Scientist: Let's start with the surface the binder covers. It is one face of a β-sheet, greasy and aromatic in the middle, with lysine-rich loops at its edge. The target is a glyoxalase-like domain-containing protein from Clostridium, and the binder is a 64-residue miniprotein. Here are the two sequences.

Target: MKEFNEKILSKGVHHIALKVKNFDNTIKFYTEGLGFKKYLCWEQNGNRVSFLSAGGNSFIQIFEDDSKEDISNATYTHMAFYTKNCEEAIKAAKNAGAKVKGPIEIKIPSNPDIIMRTAYCKGPDGESIEFFEENTIV

Starting design: QEPIIVKVSEEEVKQIEEDFKKQYEASEDGDDDEAWKQFQLDDPVQNYFYLKGILLLQEREAAQ

Computed backbone of the complex, before any changes:
Amino acid sequence: MKEFNEKILSKGVHHIALKVKNFDNTIKFYTEGLGFKKYLCWEQNGNRVSFLSAGGNSFIQIFEDDSKEDISNATYTHMAFYTKNCEEAIKAAKNAGAKVKGPIEIKIPSNPDIIMRTAYCKGPDGESIEFFEENTIV
Amino acid sequence: QEPIIVKVSEEEVKQIEEDFKKQYEASEDGDDDEAWKQFQLDDPVQNYFYLKGILLLQEREAAQ
């Protein structure tokens, strides 16, 4: 049975994001130890970012933390849910009492049919939530 | 399969940041800059890296 969340038009979790001090050890653990597959990676402002596939079109997003803060543990930063339509997810979140930022749309200039939209809210205990609308799946 | 390593130029960064600023200024929440920064996910350049990665994945699949 394939379950679908009709309220936010979601097929499930897109990703869970982590902020880690030892980027290379983390990548090795998830890939070599847990069998996650490397998907996309980049570097921005000197910090590496990687998406690792957990299976089932869900991902772990790993951010390298170069802060001078002396923290021995990784931080879970946000969770992202697929949506077919950000406006419906925004409507549901607002009706539930959340303040919502977005939607924000990003396009590829050379191929403007490749579009994503995201929106953001906080849960009632301050957990960071993203709604992730992607019109292209590889 | 090899991961896609995404690279974005300074010109692309500038364009994405300008487009974000226009969307932000047009929104009802345009006067709440601190709230946007607190979400950690209002960096449109990060989203552009991801989306460019999707384009590159599609191009790799089409070439196979």
């Amino acid at each position: 049975m394939k379950e679908f969340n009709e309220k936010i038009l979601s097929k499930g979790v897109h990703h869970i994001a982590l902020k880690v001090k030892n980027f290379d050890n983390t990548i090795k653990f998830y890939t070599e130890g847990l069998g996650f597959k490397k998907y996309l990676c980049w570097e921005q402002n000197g910090n590496r970012v990687s998406f690792l596939s957990a299976g089932g079109n869900s991902f772990i997003q790993i951010f390298e933390d170069d802060s001078k803060e002396d923290i021995s543990n990784a931080t879970y930063t946000h969770m992202a849910f697929y949506t077919k339509n950000c406006e419906e997810a925004i409507k549901a979140a607002k009706n539930a009492g959340a303040k919502v930022k977005g939607p924000i749309e990003i396009k590829i200039p050379s191929n403007p049919d490749i579009i994503m939209r995201t929106a953001y809210c906080k849960g009632p205990d301050g957990e960071s939530i993203e709604f992730f609308e992607e019109n292209t799946i590889v | 399969q090899e991961p896609i390593i995404v690279k974005v130029s300074e010109e692309e960064v500038k364009q994405i940041e300008e487009d974000f600023k226009k969307q932000y200024e047009a929104s009802e929440d345009g006067d709440d800059d601190e709230a946007w920064k607190q979400f950690q996910l209002d960096d449109p350049v990060q989203n552009y890296f991801y989306l460019k990665g999707i384009l590159l994945l599609q191009e790799r699949e089409a070439a196979q």

How does the starting design sit on that surface?

Colleague: A loop near its start runs along a target strand, with Ile4 and Val6 pairing backbone to backbone with the target's Tyr39 and Cys41. Helix 1 sits over Ile104 and Ile106, while helix 2 crosses the sheet, its Tyr50 reaching His14 and Glu134. All of this is computed: the structures are models, and whether a substitution strengthens, weakens or maintains binding is also a calculation, not a measurement.

Scientist: Take Asn47 to Leu first, in the middle of helix 2. What does it do?

Colleague: It is expected to leave affinity about unchanged, so the starting design remains the working design. Asn47 hydrogen-bonds to the target's Thr118 and Tyr120 and touches Met116. Leu47 gives up those bonds and packs on Ile106, Met116 and Thr118. Probably the greasy contact roughly repays the lost polar ones.

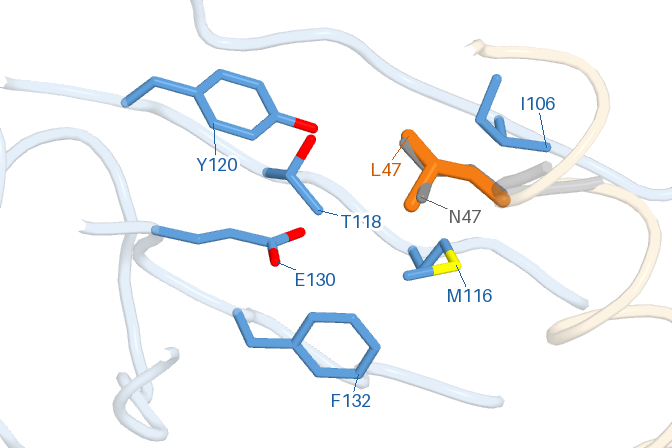
Close-up of Asn47 to Leu, old side chain gray, new one orange and target residues blue, including Met116, Thr118 and Tyr120. The close-ups each come from a single predicted structure, whose polar contacts are dashed; only those that persist from model to model count as bonds in the text.

Scientist: Leu41 to Ile, also on helix 2?

Colleague: Again, predicted affinity holds steady, and the working design stays put. Leu41 packs on the target's Tyr120, whereas Ile41 has no steady contact with the target. Leu41's contact therefore seems to contribute little.

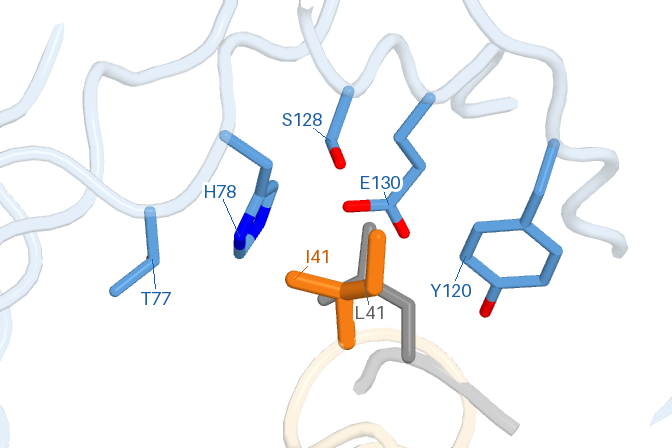
Close-up of Leu41 to Ile, with target residues including His78, Tyr120 and Ser128.

Scientist: Now three substitutions on helix 2 together: Phe39 to Ile, Tyr48 to Trp and Leu55 to Phe.

Colleague: This design is expected to reduce affinity greatly, and it is set aside. In the working design, Phe39 lies against the target's Lys101, Cys121 and Lys122, Tyr48 against Ile106, Ile108 and Pro109, and Leu55 against Ile114. The model of the new complex is too uncertain to show what replaces these contacts, and the three changes can't be separated.

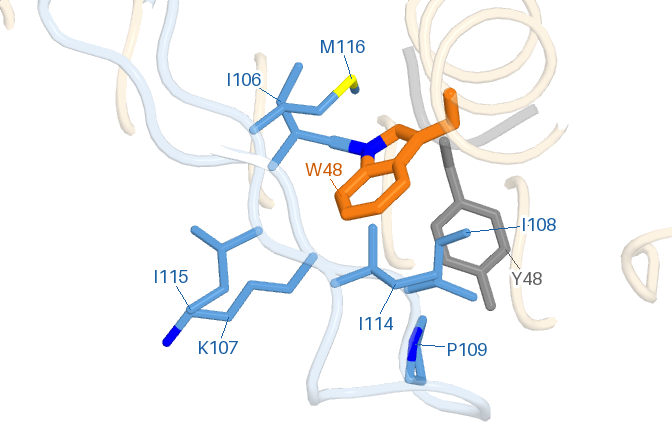
Close-up of Tyr48 to Trp, with target residues including Ile106, Ile108 and Pro109.

Scientist: What about Gln46 to Arg, on the same helix?

Colleague: Affinity is predicted to stay about where it was, so the working design doesn't change. Gln46 hydrogen-bonds to the target's Trp42 and Gln44. Arg46 loses those bonds but rests on Trp42 and Phe63. Its long side chain may make up in packing what it loses in hydrogen bonding.

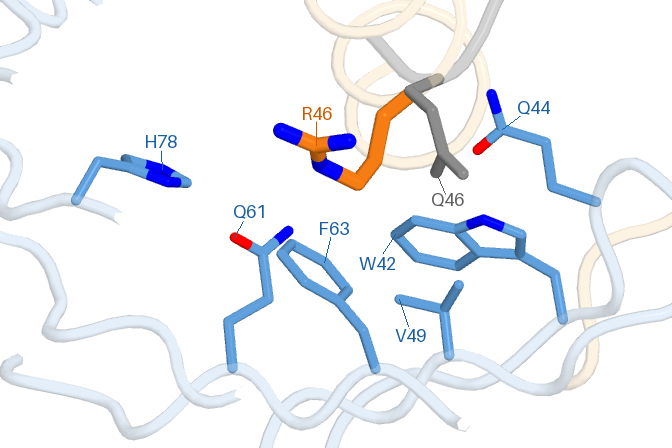
Close-up of Gln46 to Arg, with target residues including Trp42, Gln44 and Phe63.

Scientist: Next, Phe39 to Tyr, Leu41 to Tyr and Gln46 to Ile in one design.

Colleague: The combination is expected to reduce affinity, so it isn't kept. Tyr39 loses Phe39's steady contacts. Tyr41 leaves Tyr120 and meets the target's Lys19 and Thr77, with a hydrogen bond to Lys19. Ile46 packs on Trp42 and Phe63 without Gln46's hydrogen bonds. Elsewhere, Asp29 loses its contact with the target's Lys101. Any of these could matter, and the design doesn't say which does.

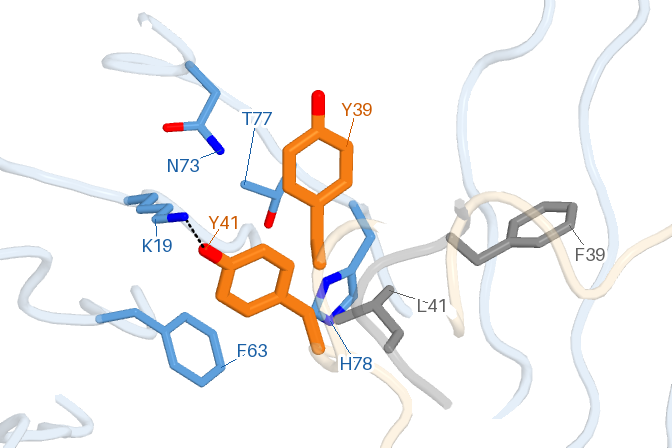
Close-up of Phe39 to Tyr and Leu41 to Tyr, with the old binder laid onto the new pose and target residues including Lys19, Thr77 and His78.

Scientist: Then Ile5 to Val in the first loop, with Val45 to Trp and Tyr48 to Lys on helix 2?

Colleague: A large loss of affinity is predicted, and the working design stands. Ile5 touches the target's Cys41, Val45 touches Gln44, and Tyr48 covers Ile106, Ile108 and Pro109. The new contacts can't be read reliably. One plausible problem is Lys48, which would bring a charge to a greasy patch, but the other two changes may share the blame.

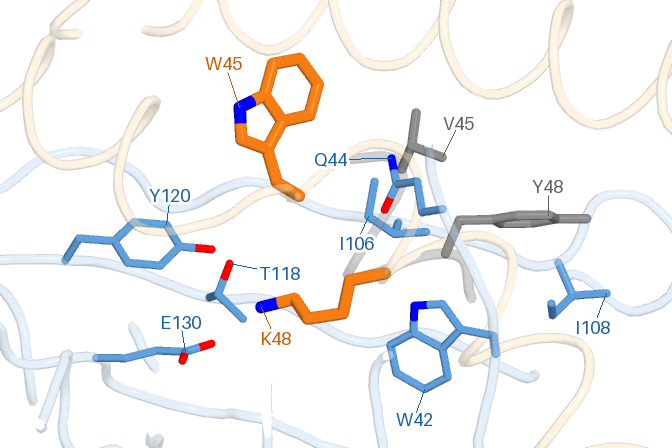
Close-up of Tyr48 to Lys and Val45 to Trp, with the variant laid onto the earlier design's pose and target residues including Trp42, Gln44, Ile106 and Ile108.

Scientist: Leu51 to Asn, further along helix 2?

Colleague: It is expected to enhance affinity, and it becomes the working design. Leu51 packs on a broad patch of the target, from Ile106 to Ile108 and from Ile114 to Met116. Asn51 keeps only Ile108 and Met116 but adds a hydrogen bond to the backbone of Ile106. That bond may offset the lost packing. Helix 1 also shifts its contacts, with Phe20 gaining Ile106 and Tyr24 gaining Lys101.

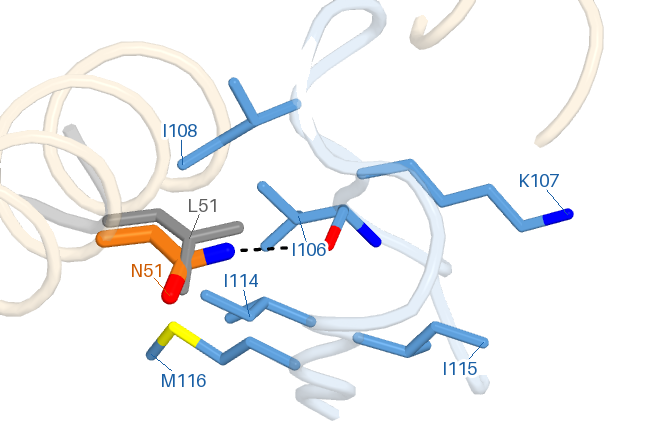
Close-up of Leu51 to Asn, with target residues including Ile106, Ile108, Ile114 and Met116.

Scientist: With Asn51 in place, try Pro3 to Tyr in the loop, Phe20 to Trp on helix 1 and Gln58 to His near the end of helix 2.

Colleague: Affinity is expected to fall sharply, so Asn51 is carried forward without them. Pro3 packs on the target's Lys38 and Phe20 on Ile104 and Ile106, while Gln58 only just reaches Ile114 and Thr136. The new model is too uncertain to interpret, and the loss can't be assigned to one residue.

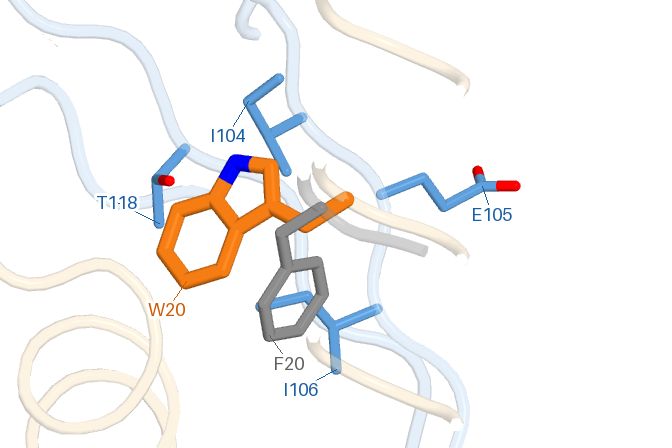
Close-up of Phe20 to Trp, with target residues including Ile104, Glu105 and Ile106.

Scientist: Glu28 to Ser, in the loop after helix 1?

Colleague: This one is predicted to reduce affinity, and the working design is unchanged. Glu28 forms a salt bridge with the target's Lys94, and its backbone hydrogen-bonds to Lys101. Ser28 keeps only a hydrogen bond to Lys101, and the backbone bonds from Tyr24 and Ser27 to that lysine disappear too. Removing a negative charge beside lysines is a likely reason.

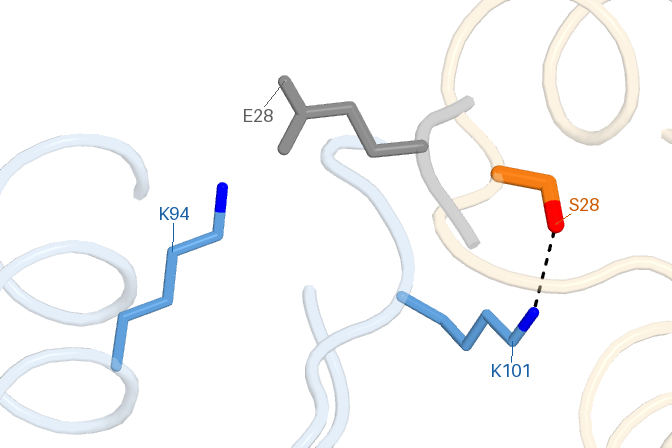
Close-up of Glu28 to Ser, with the target's Lys94 and Lys101.

Scientist: Back to position 46, this time Gln46 to Glu.

Colleague: The prediction is a large reduction in affinity, so Gln46 stays. It hydrogen-bonds to the target's Trp42 and Gln44 and packs on Phe63. With Glu46 the binder settles in a different pose, and the side chain has only a marginal contact with Trp42. The two differ mainly in charge, so a negative charge probably suits this spot poorly.

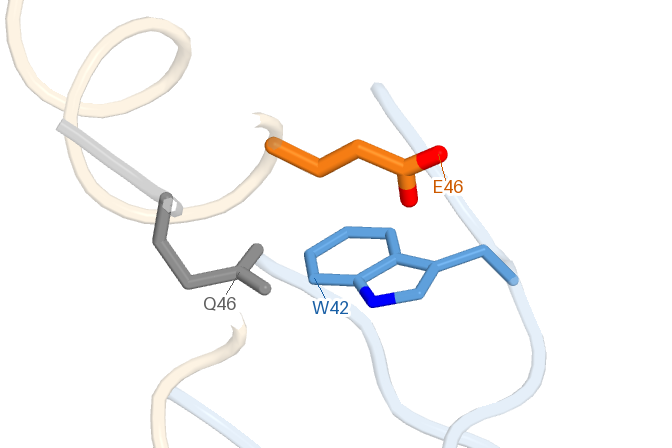
Close-up of Gln46 to Glu, with the old binder laid onto the new pose and the target's Trp42.

Scientist: Ile4 to Leu in the loop, Gln23 to Glu on helix 1 and Trp36 to Phe on helix 2, all at once?

Colleague: Affinity is expected to drop severely, and none of the three is kept. Ile4 packs on the target's Leu40 as well as pairing through its backbone. Gln23 hydrogen-bonds to the backbone of Glu105, and Trp36 spreads over Tyr120, Cys121, Lys122 and Ser128. Glu23 would put a negative charge near the target's Glu105, a possible problem, but the model is unclear and the changes are not isolated.

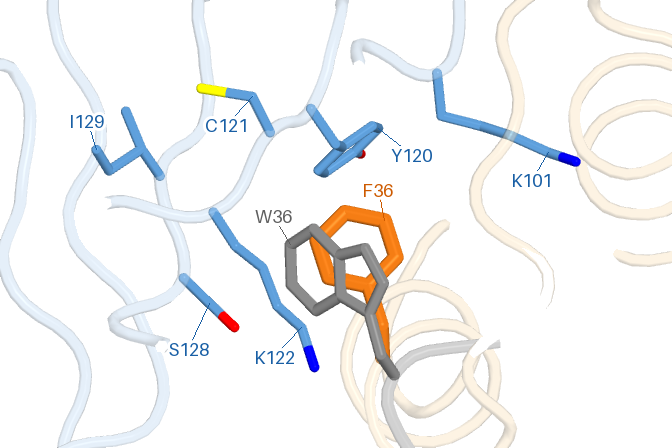
Close-up of Trp36 to Phe, with target residues including Tyr120, Cys121, Lys122 and Ser128.

Scientist: Pro44 to Val, alone on helix 2?

Colleague: No real change in affinity is expected, so the working design keeps Pro44. Pro44 packs on the target's Ile104 and Tyr120, and Val44 on Ile104 and Ile106. Both are modest greasy side chains, which fits the even result. Around them, Asp29 gains a salt bridge with Lys101, while the backbone bonds from Tyr24 and Ser27 to that lysine are lost.

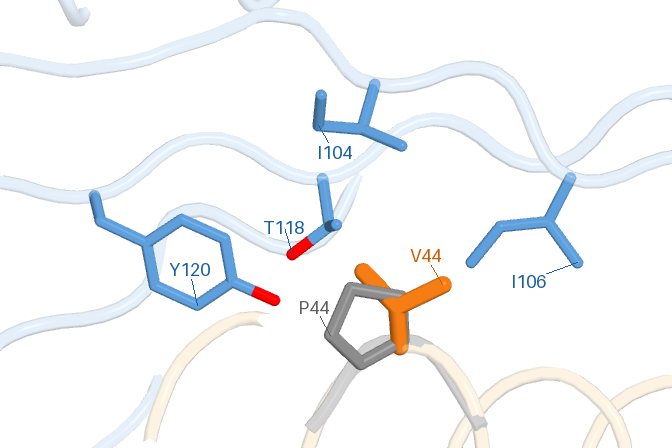
Close-up of Pro44 to Val, with target residues including Ile104, Ile106 and Tyr120.

Scientist: And Asp33 to Glu in the loop, with Phe39 to Ile and Pro44 to Met on helix 2?

Colleague: That design is expected to reduce affinity by a wide margin, and it goes no further. Asp33's salt bridge with the target's Lys122 shrinks to a marginal contact for Glu33. Phe39 packs on His78 and Tyr120, but Ile39 finds nothing steady. Met44, in contrast, gains contacts with Ile106, Met116 and Thr118. More contact at one position doesn't rescue the whole, though which loss dominates is unknown.

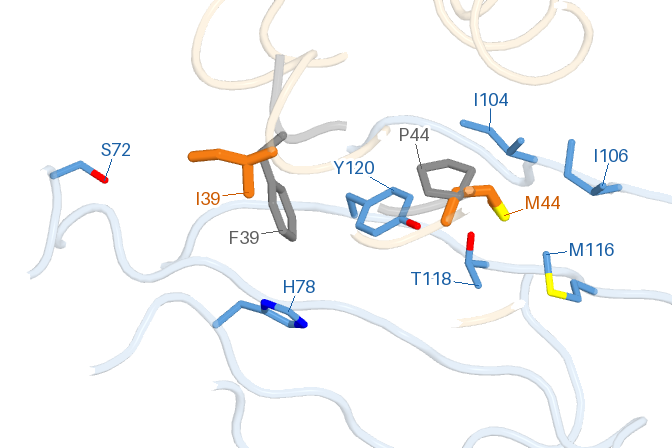
Close-up of Pro44 to Met and Phe39 to Ile, with target residues including His78, Ile104, Ile106 and Tyr120.

Scientist: Asp43 to Leu on helix 2? Asp43 lies close to the target's Glu130, a like charge.

Colleague: Even so, the substitution is predicted to reduce affinity, and Asp43 stays. Asp43 hydrogen-bonds to the target's Tyr120 and packs on it. Leu43 packs on Tyr120 and His78 but can't make the hydrogen bond, whose loss probably outweighs any relief from Glu130.

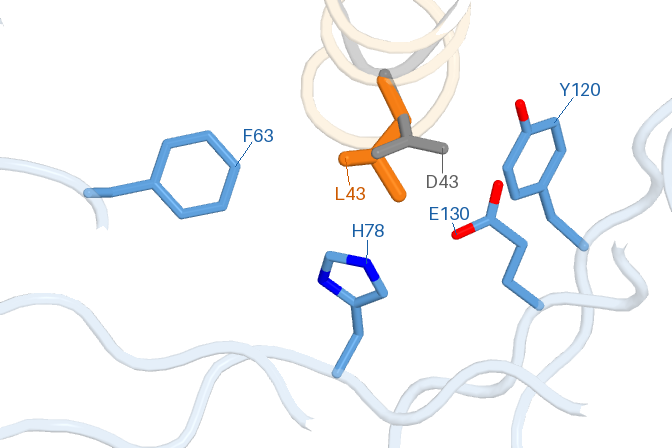
Close-up of Asp43 to Leu, with target residues including His78, Tyr120 and Glu130.

Scientist: Gln58 to Tyr, near the end of helix 2?

Colleague: It is expected to cut affinity heavily, leaving the working design as it was. Gln58 makes only slight contact with the target's Ile114 and Thr136, and Tyr58 has no steady contact, in a pose that has changed. The bulkier ring may not fit here, but such slight contacts don't explain so large a loss.

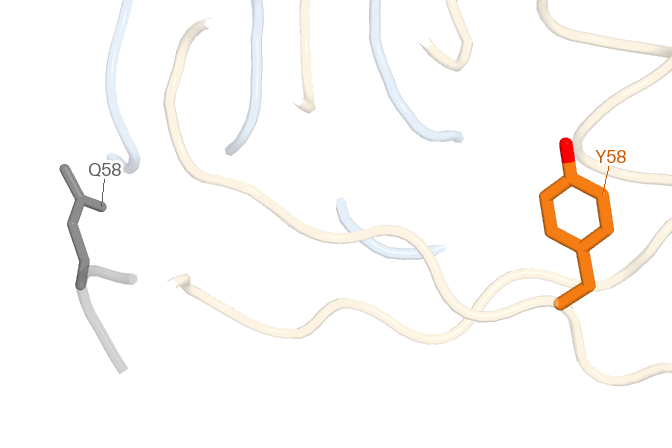
Close-up of Gln58 to Tyr, with the old binder laid onto the new pose and no target residue close enough to be drawn.

Scientist: Now Lys21 to Leu on helix 1, with Pro44 to Val and Asn51 to Leu on helix 2.

Colleague: Together they are predicted to enhance affinity, and this becomes the working design. Leu51 gives up Asn51's hydrogen bond and again packs broadly, from Ile106 to Met116 on the target. Val44 packs on Ile104 and Ile106. Residue 21 has no steady contact before or after. Asp43 also gains a hydrogen bond to His78. The contacts don't show which substitution matters, or whether they depend on one another.

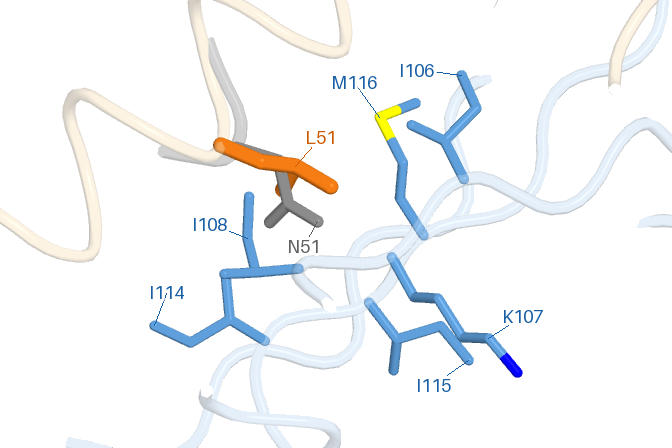
Close-up of Asn51 to Leu, with target residues including Ile106, Ile108, Ile114 and Met116.

Scientist: Which design is the overall best, and how does it compare with the start?

Colleague: That last one, with a predicted affinity far better than the start's. Because position 51 is Leu again, only Leu21 and Val44 separate the two.

Final design: QEPIIVKVSEEEVKQIEEDFLKQYEASEDGDDDEAWKQFQLDDVVQNYFYLKGILLLQEREAAQ

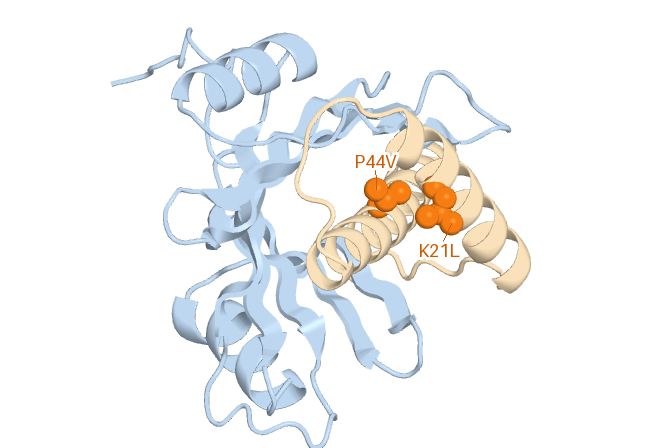
The whole final complex, with the target pale blue, the binder pale orange and the side chains that differ from the start shown as orange spheres.

Scientist: So what does this target want from a binder?

Colleague: The predictions favor a greasy helix 2 with a few well-placed polar groups. Position 51 faces the isoleucines and accepts Leu or Asn, with the preference apparently depending on the rest of the design. Position 44 suits a small greasy residue. Tyr48 and Phe39 are best kept aromatic as they are, though their replacements were only tried in groups.

Among the polar positions, Asp43 is favored over Leu for its bond to Tyr120. Position 46 takes neutral Gln or positive Arg, but Glu is to be avoided. Gln58 is safer than Tyr. Positions 41 and 47 are more forgiving, at least for Ile and Leu respectively.

Near the target's lysines, acidic loop residues are favored. Glu28 beats Ser in the Asn51 design, though it makes no steady contact in the final model, where Asp32 bridges to Lys101 instead. Tyr50 and the backbone pairing of Ile4 and Val6 persist from start to finish. Tyr50 and Val6 were never varied, so keeping them is a cautious choice, not a tested rule.